Side-chain replacements in a minibinder against a DUF2089 protein

The target was the DUF2089 domain-containing protein from Microbacterium oxydans.

Target sequence: MAGQMIGFAEIAEKMGVVLRHARIAVSSDPDFPEPLTPPGFRSPGWDEKVIDAYLEKRTERSFGRVGRPPATAEGRRVKLSAEQNEKIRHLVREHGSIAAASRVLGISEVTMRTRLNGRSSWVDAEFPKLAAHLGVSESELRGE

Starting binder sequence: SEEAERERRMRRKFRLIARMHPGATLEEIKRIVEEGIREVAGVDPILQEFYEDVLEYVEELEEEEERRRR

The predicted pose of the binder on its target:
């Protein structure tokens, strides 16, 4: 039972990130479990089972963000070049913010950034909405 | 308002990063955050969103600074 206390290094390993990201997660997430060690100790410690349960819930929060409909439900996917995505990023930033554009498209800010970074493909139906928001043609967005 | 509350959340996240890197310039914080995004993308969406919010706040500060300089 003494081996059930874990620190930042084991949390980072369980999360699949380097140590500094685990420190950010602990500091930034109000739902992160409180450590068992009192304030003033050099290293905080947590009960491993508490951390495992928290990380399971964290994965569920990430995977099933049910507050937004899936963007993939309604259409063809369109992959643009990195150059074209960068042009769109500039247009979005000049017009307003990535957050404002994501709201126009009905997708999360994270999903919007994955479009702009090329990590996900656009949905065909997103182009008319984005074009109207930015005041440009769909052809300009598509690089045609 | 929702915009004001969003800005306060982003500023809080920025302050967390700035506190962890005392003396860092805005440009240095931007590089730290961009590296963070690369390291957590596809691994932890909550951390990705955190870093992306900080990046957006940094970009807003850069635009504001350019306006003041003319």
């Amino acid at each position: 039972m003494a081996g059930q206390m874990i620190g930042f290094a084991e949390i980072a390993e369980k999360m699949g990130v380097v140590l500094r990201h685990a420190r950010i997660a602990v500091s930034s997430d109000p739902d992160f479990p409180e450590p068992l060690t009192p304030p003033g100790f050099r290293s905080p410690g947590w009960d491993e089972k508490v951390i495992d349960a928290y990380l399971e819930k964290r994965t569920e929060r990430s995977f099933g963000r049910v507050g937004r409909p899936p963007a993939t439900a309604e259409g063809r996917r369109v992959k643009l070049s990195a150059e074209q995505n960068e042009k769109i990023r500039h247009l979005v930033r000049e017009h307003g913010s990535i957050a404002a554009a994501s709201r126009v498209l009905g997708i999360s800010e994270v999903t919007m950034r994955t479009r702009l970074n090329g990590r996900s493909s656009w949905v065909d139906a997103e182009f008319p909405k984005l074009a109207a928001h930015l005041g440009v043609s769909e052809s300009e967005l598509r690089g045609e | 308002s929702e915009e004001a509350e969003r800005e306060r959340r982003m500023r809080r996240k920025f302050r967390l990063i700035a506190r962890m890197h005392p003396g860092a310039t805005l440009e240095e914080i931007k590089r730290i955050v961009e590296e963070g995004i690369r390291e957590v993308a596809g691994v932890d969406p909550i951390l990705q969103e955190f870093y992306e919010d900080v990046l957006e706040y940094v970009e807003e500060l850069e635009e504001e600074e350019e306006r003041r300089r003319r």

Every structure and every verdict on binding here came from computation, not from experimental measurement.

The first design made the replacement E39->R in the binder's second helix. E39 had formed a salt bridge with target R20 and hydrogen bonded to H21 while resting against it. Our calculations indicated that E39->R strongly disfavored complex formation. No reliable bound arrangement emerged, plausibly because a positive charge now faced R20 in place of a complementary acid. The starting binder remained the template, the best design so far.

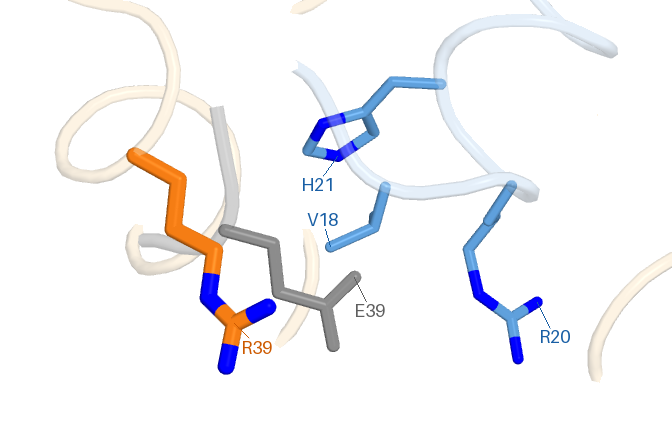
E39->R near target V18, R20 and H21, with the old side chain gray, the new one orange and target residues blue. Here and below, any dashes link polar atoms that lie close in one sampled model; the text follows the consensus of the predictions, so the two can differ.

Next came I46->E in the third helix, where the isoleucine had leaned on target R58. The predicted effect was to strengthen binding, and this became the template. The glutamate kept that contact, formed salt bridges with target R58 and R61, and hydrogen bonded to S62. The binder shifted, and its L16 left target S28. A polar residue probably suited this arginine-rich patch better, even with the target's acidic D29 nearby.

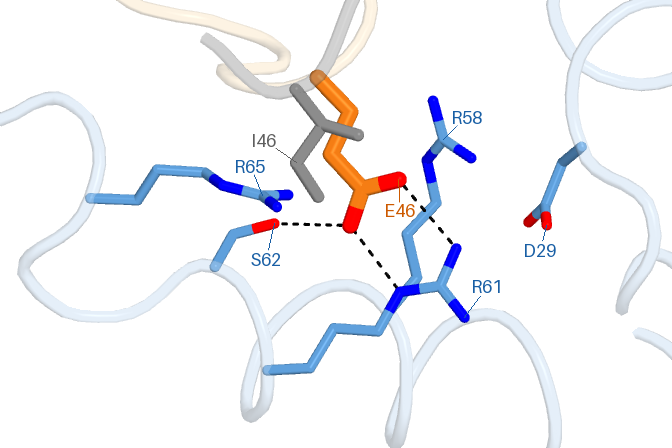
I46->E with target D29, R58, R61, S62 and R65.

Q48->T + V54->A changed two third-helix residues that had no consistent contact with the target. When modeled, the pair appeared to leave binding essentially unaffected. The binder moved, but neither new side chain engaged the target, which likely explained the indifference. The template was kept.

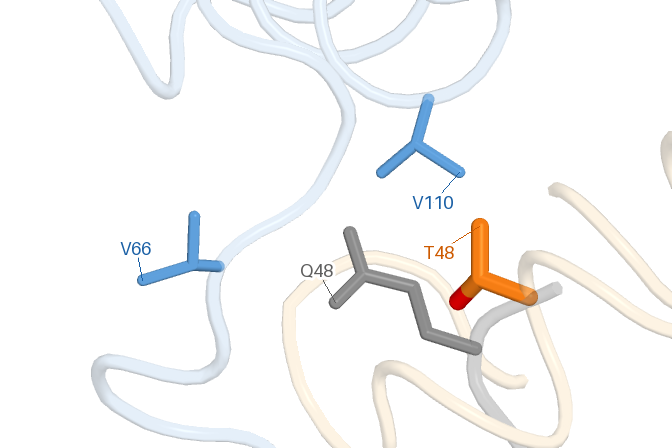
Q48->T with target V66 and V110.

E46->N replaced the glutamate that had paired with target R58 and R61, bonded to S62 and sat near D29. This variant's predicted grip was tighter than before, making it the new template. Asparagine kept only the contact with R58, and the binder resettled: its E52 reached target R77 and its R9 paired with target E74, though its R6 approached the like-charged R115. Relief from D29 repulsion or the new placement may have outweighed the lost salt bridges.

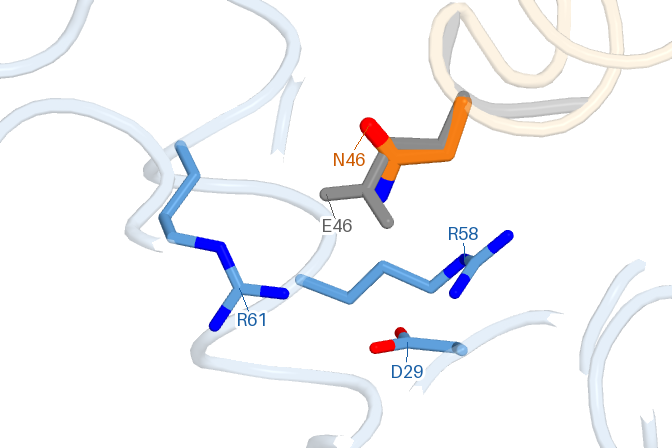
E46->N with target D29, R58 and R61, the old binder overlaid on the new arrangement.

Farther along the third helix came E56->R. In the template, E56 had bridged target R77 and R115, lain against T111 and S120, and hydrogen bonded to S120. As for this replacement, it was predicted to bind far more loosely and was dropped. The arginine merely grazed target E109, the binder shifted, and its E52 lost a salt bridge to R77. A positive charge between target arginines was the likely problem.

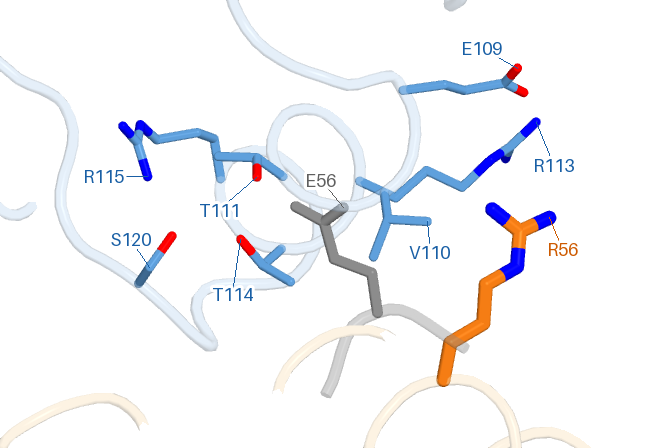
E56->R with target E109, V110, T111, R113, T114, R115 and S120.

D44->M altered the loop before the third helix, where the aspartate had formed a salt bridge with target R58. The calculations indicated that it greatly disfavored the complex, so the template stood. No trustworthy binding geometry was found. Methionine could not pair with R58, and it may also have removed the stabilization that aspartate often gives the start of a helix.

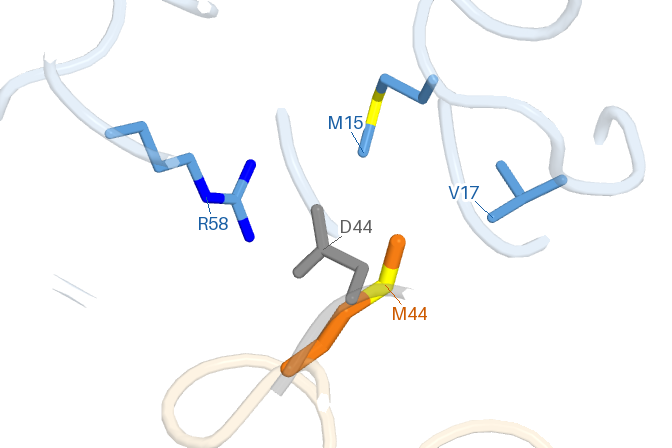
D44->M with target M15, V17 and R58.

The next design was E60->W, toward the end of the third helix. E60 had hydrogen bonded to target S108 and T111 and touched V110. The computed effect was weaker binding, and the replacement was not kept. Tryptophan only brushed V110, suggesting that its bulk could not make up for a carboxylate accepting bonds from the target's hydroxyls.

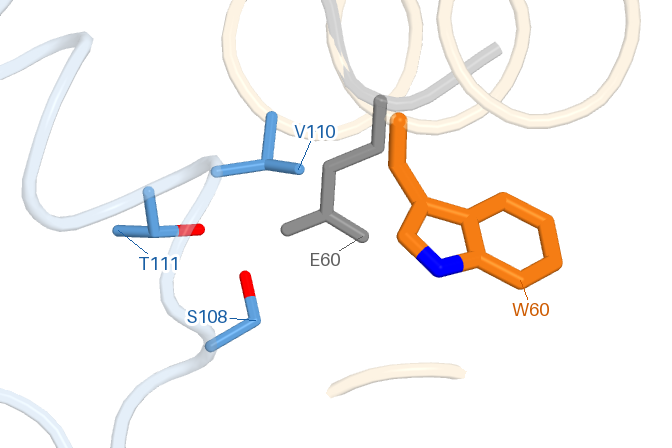
E60->W with target S108, V110 and T111.

V43->I + N46->E combined a loop replacement with a return to glutamate. V43 had skimmed target M15, G16 and V17, while N46 had rested on R58. In the model, the pair appeared to impair binding, leaving the template unchanged. I43 stayed just as peripheral. E46 formed salt bridges with target R58, R61 and R65 but again sat near D29, and the shifted binder lost its contacts with target E74 and R77. This agreed with the earlier preference for asparagine, although a contribution from I43 could not be excluded.

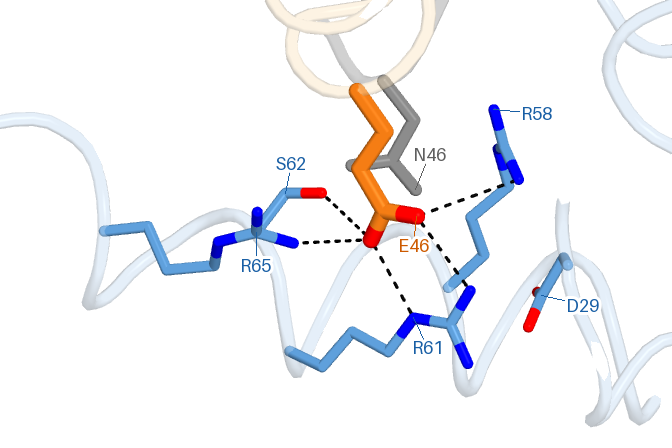
N46->E with target D29, R58, R61, S62 and R65.

V40->L enlarged a second-helix residue that had sat against target H21. The variant's expected grip was about as tight as before, and the template stayed. Leucine covered the same histidine; binder P45 picked up target F63, while binder E39 lost some contact with H21. Either aliphatic side chain apparently served here.

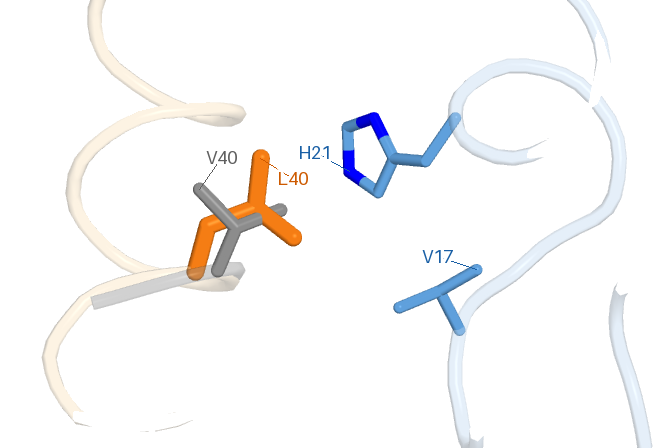
V40->L with target V17 and H21.

Y51->I replaced a third-helix tyrosine that had hydrogen bonded to target H21 and nestled against both H21 and I24. This design was predicted to bind much more loosely and was set aside. Isoleucine hardly reached H21, the binder moved, and its E52 lost hydrogen bonds to target S121. Hydrophobicity alone seemed insufficient without the tyrosine's reach and hydroxyl.

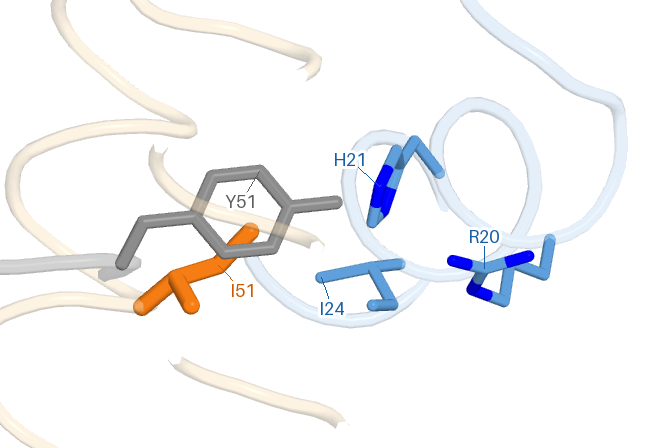
Y51->I with target R20, H21 and I24.

E2->M, at the beginning of the first helix, replaced a residue with no lasting target contact. Our calculations indicated that it was roughly neutral toward complex formation. Methionine found no partner either, as one would expect outside the interface, and it was not carried forward.

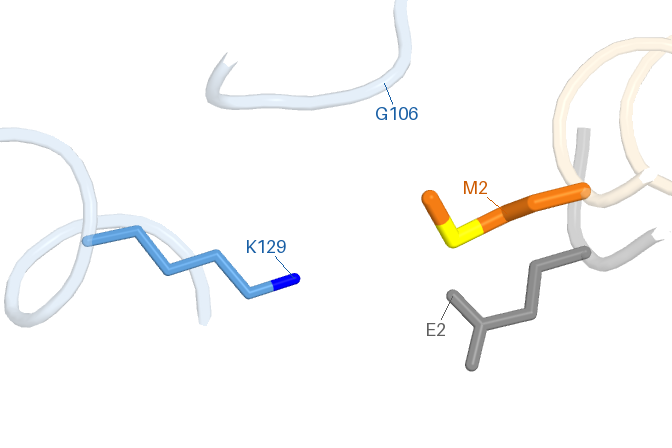
E2->M with target G106 and K129.

Also in the first helix, R9->K replaced the arginine paired with target E74. Its predicted effect was to leave binding about as it was, so the template held. Lysine made no persistent contact, while binder N46 gained a hydrogen bond to target S62. The E74 salt bridge therefore looked dispensable.

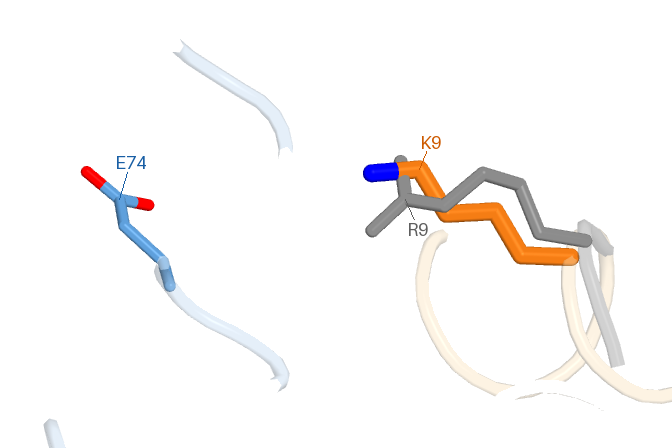
R9->K with target E74.

M20->E + G36->S changed the first and second helices together. Binder M20 had lain on target I24, and G36 had only grazed H21. Modeled together, they appeared to enhance binding, and both entered the template. Binder E20 formed a salt bridge with target R23, and S36 hydrogen bonded to target R20, while binder I17 left I24 and E39 no longer rested on H21. Polar partners for those arginines probably helped, but neither replacement was tested alone.

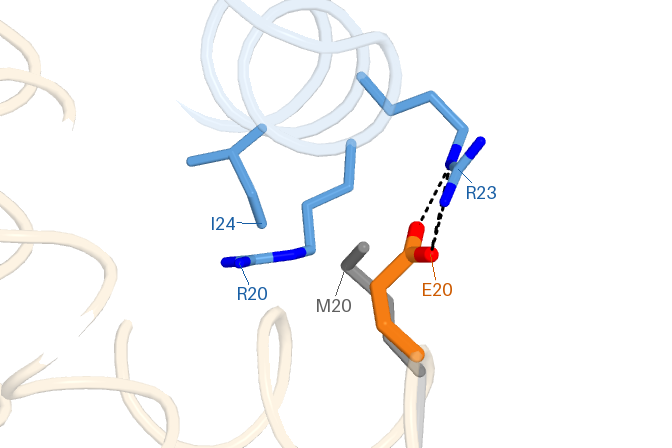
Binder M20->E with target R20, R23 and I24.

M10->E + E52->R followed. M10, in the first helix, had no regular target contact. E52 had formed a salt bridge with target R77, lain along S120 and S121, and hydrogen bonded to S121, including its backbone. The variant's computed grip was far looser, and it was discarded. Neither new residue held the target, and the displaced binder lost contacts with target G75 and R76. Charge reversal beside R77 was the likelier cause, though the replacements were not separated.

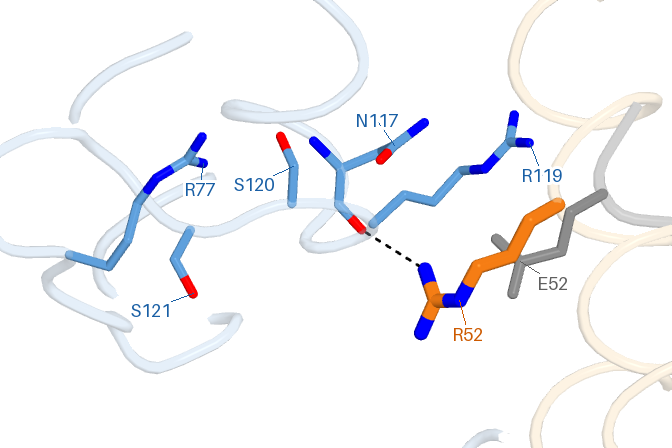
E52->R with target R77, N117, R119, S120 and S121.

E60->R revisited the glutamate that had hydrogen bonded to target S108 and T111 and contacted V110. With this replacement, binding was predicted to be much looser, and the template was retained. Arginine found no stable partner, the binder shifted, and the contacts with target G75 and R76 were lost here too. Taken with the tryptophan result, this suggested that the site favored a hydrogen-bond acceptor.

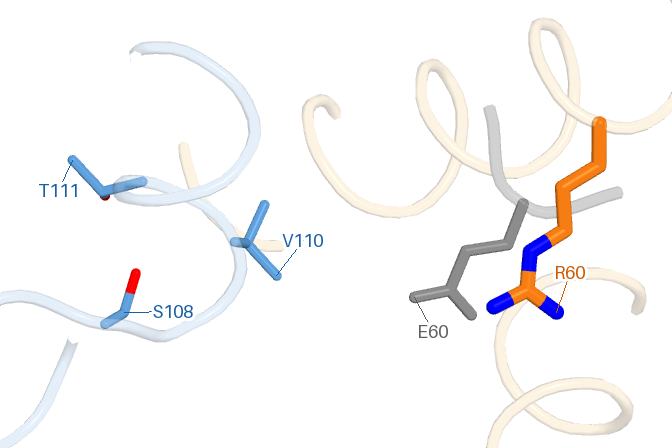
E60->R with target S108, V110 and T111.

In V43->S + E56->T, the valine had lightly touched target M15, G16 and V17, while the glutamate had linked R77, R115 and S120 and rested on T111. The calculations indicated that the pair strongly disfavored complex formation, so it was not adopted. S43 remained marginal, and T56 touched target T111 and T114 without any salt bridge. Binder E52 gained a bridge to target K79, but binder E20 lost R23. Both replacements tried at 56 removed the acid, making that the probable cause, though S43 may have contributed.

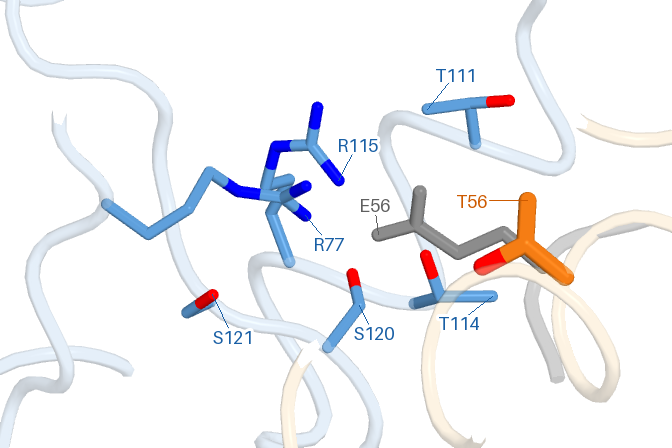
E56->T with target R77, T111, T114, R115, S120 and S121.

The best design overall thus carried M20->E + G36->S + I46->N. It was predicted to bind far better than the starting binder, with a confidently modeled interface.

Final binder sequence: SEEAERERRMRRKFRLIAREHPGATLEEIKRIVEESIREVAGVDPNLQEFYEDVLEYVEELEEEEERRRR

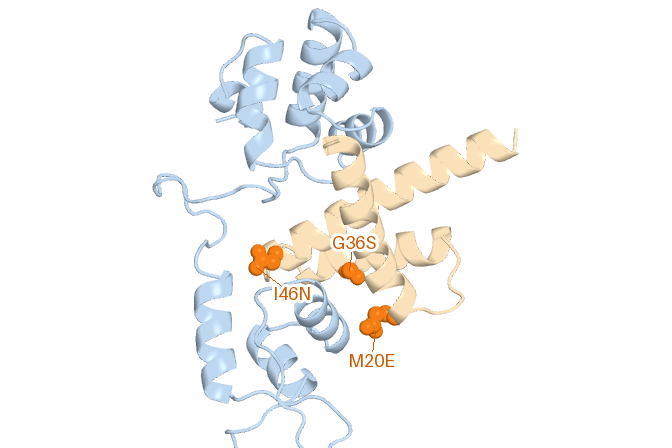
The final complex, with the target pale blue, the binder pale orange and side chains that differ from the start as orange spheres.

The predictions favored a binder that met this target's arginines with well-placed acids: E39 for target R20, D44 for R58, E52 for R77, and E56 for R77 and R115. They also favored glutamate at 60 for the hydroxyls of target S108 and T111. Binder E49, D53 and E59 paired with target R76, R77 and R119, respectively, but were never varied.

Around target H21 and I24, the models preferred tyrosine at binder position 51 and accepted valine or leucine at 40. Binder L16, L47 and F50 supplied further nonpolar contact along that target helix, also untested. At 46, neutral, polar asparagine did better than glutamate, which did better than isoleucine, so extra salt bridges were no guarantee of improvement. Binder E20 and S36 were favored as a pair, while the replacements at 2, 9, 48 and 54 made little difference.

The predictions argued against arginine at binder positions 39, 56, 60 and probably 52, against trading the acids at 44 and 60 for hydrophobic side chains, and against shortening Y51 to isoleucine.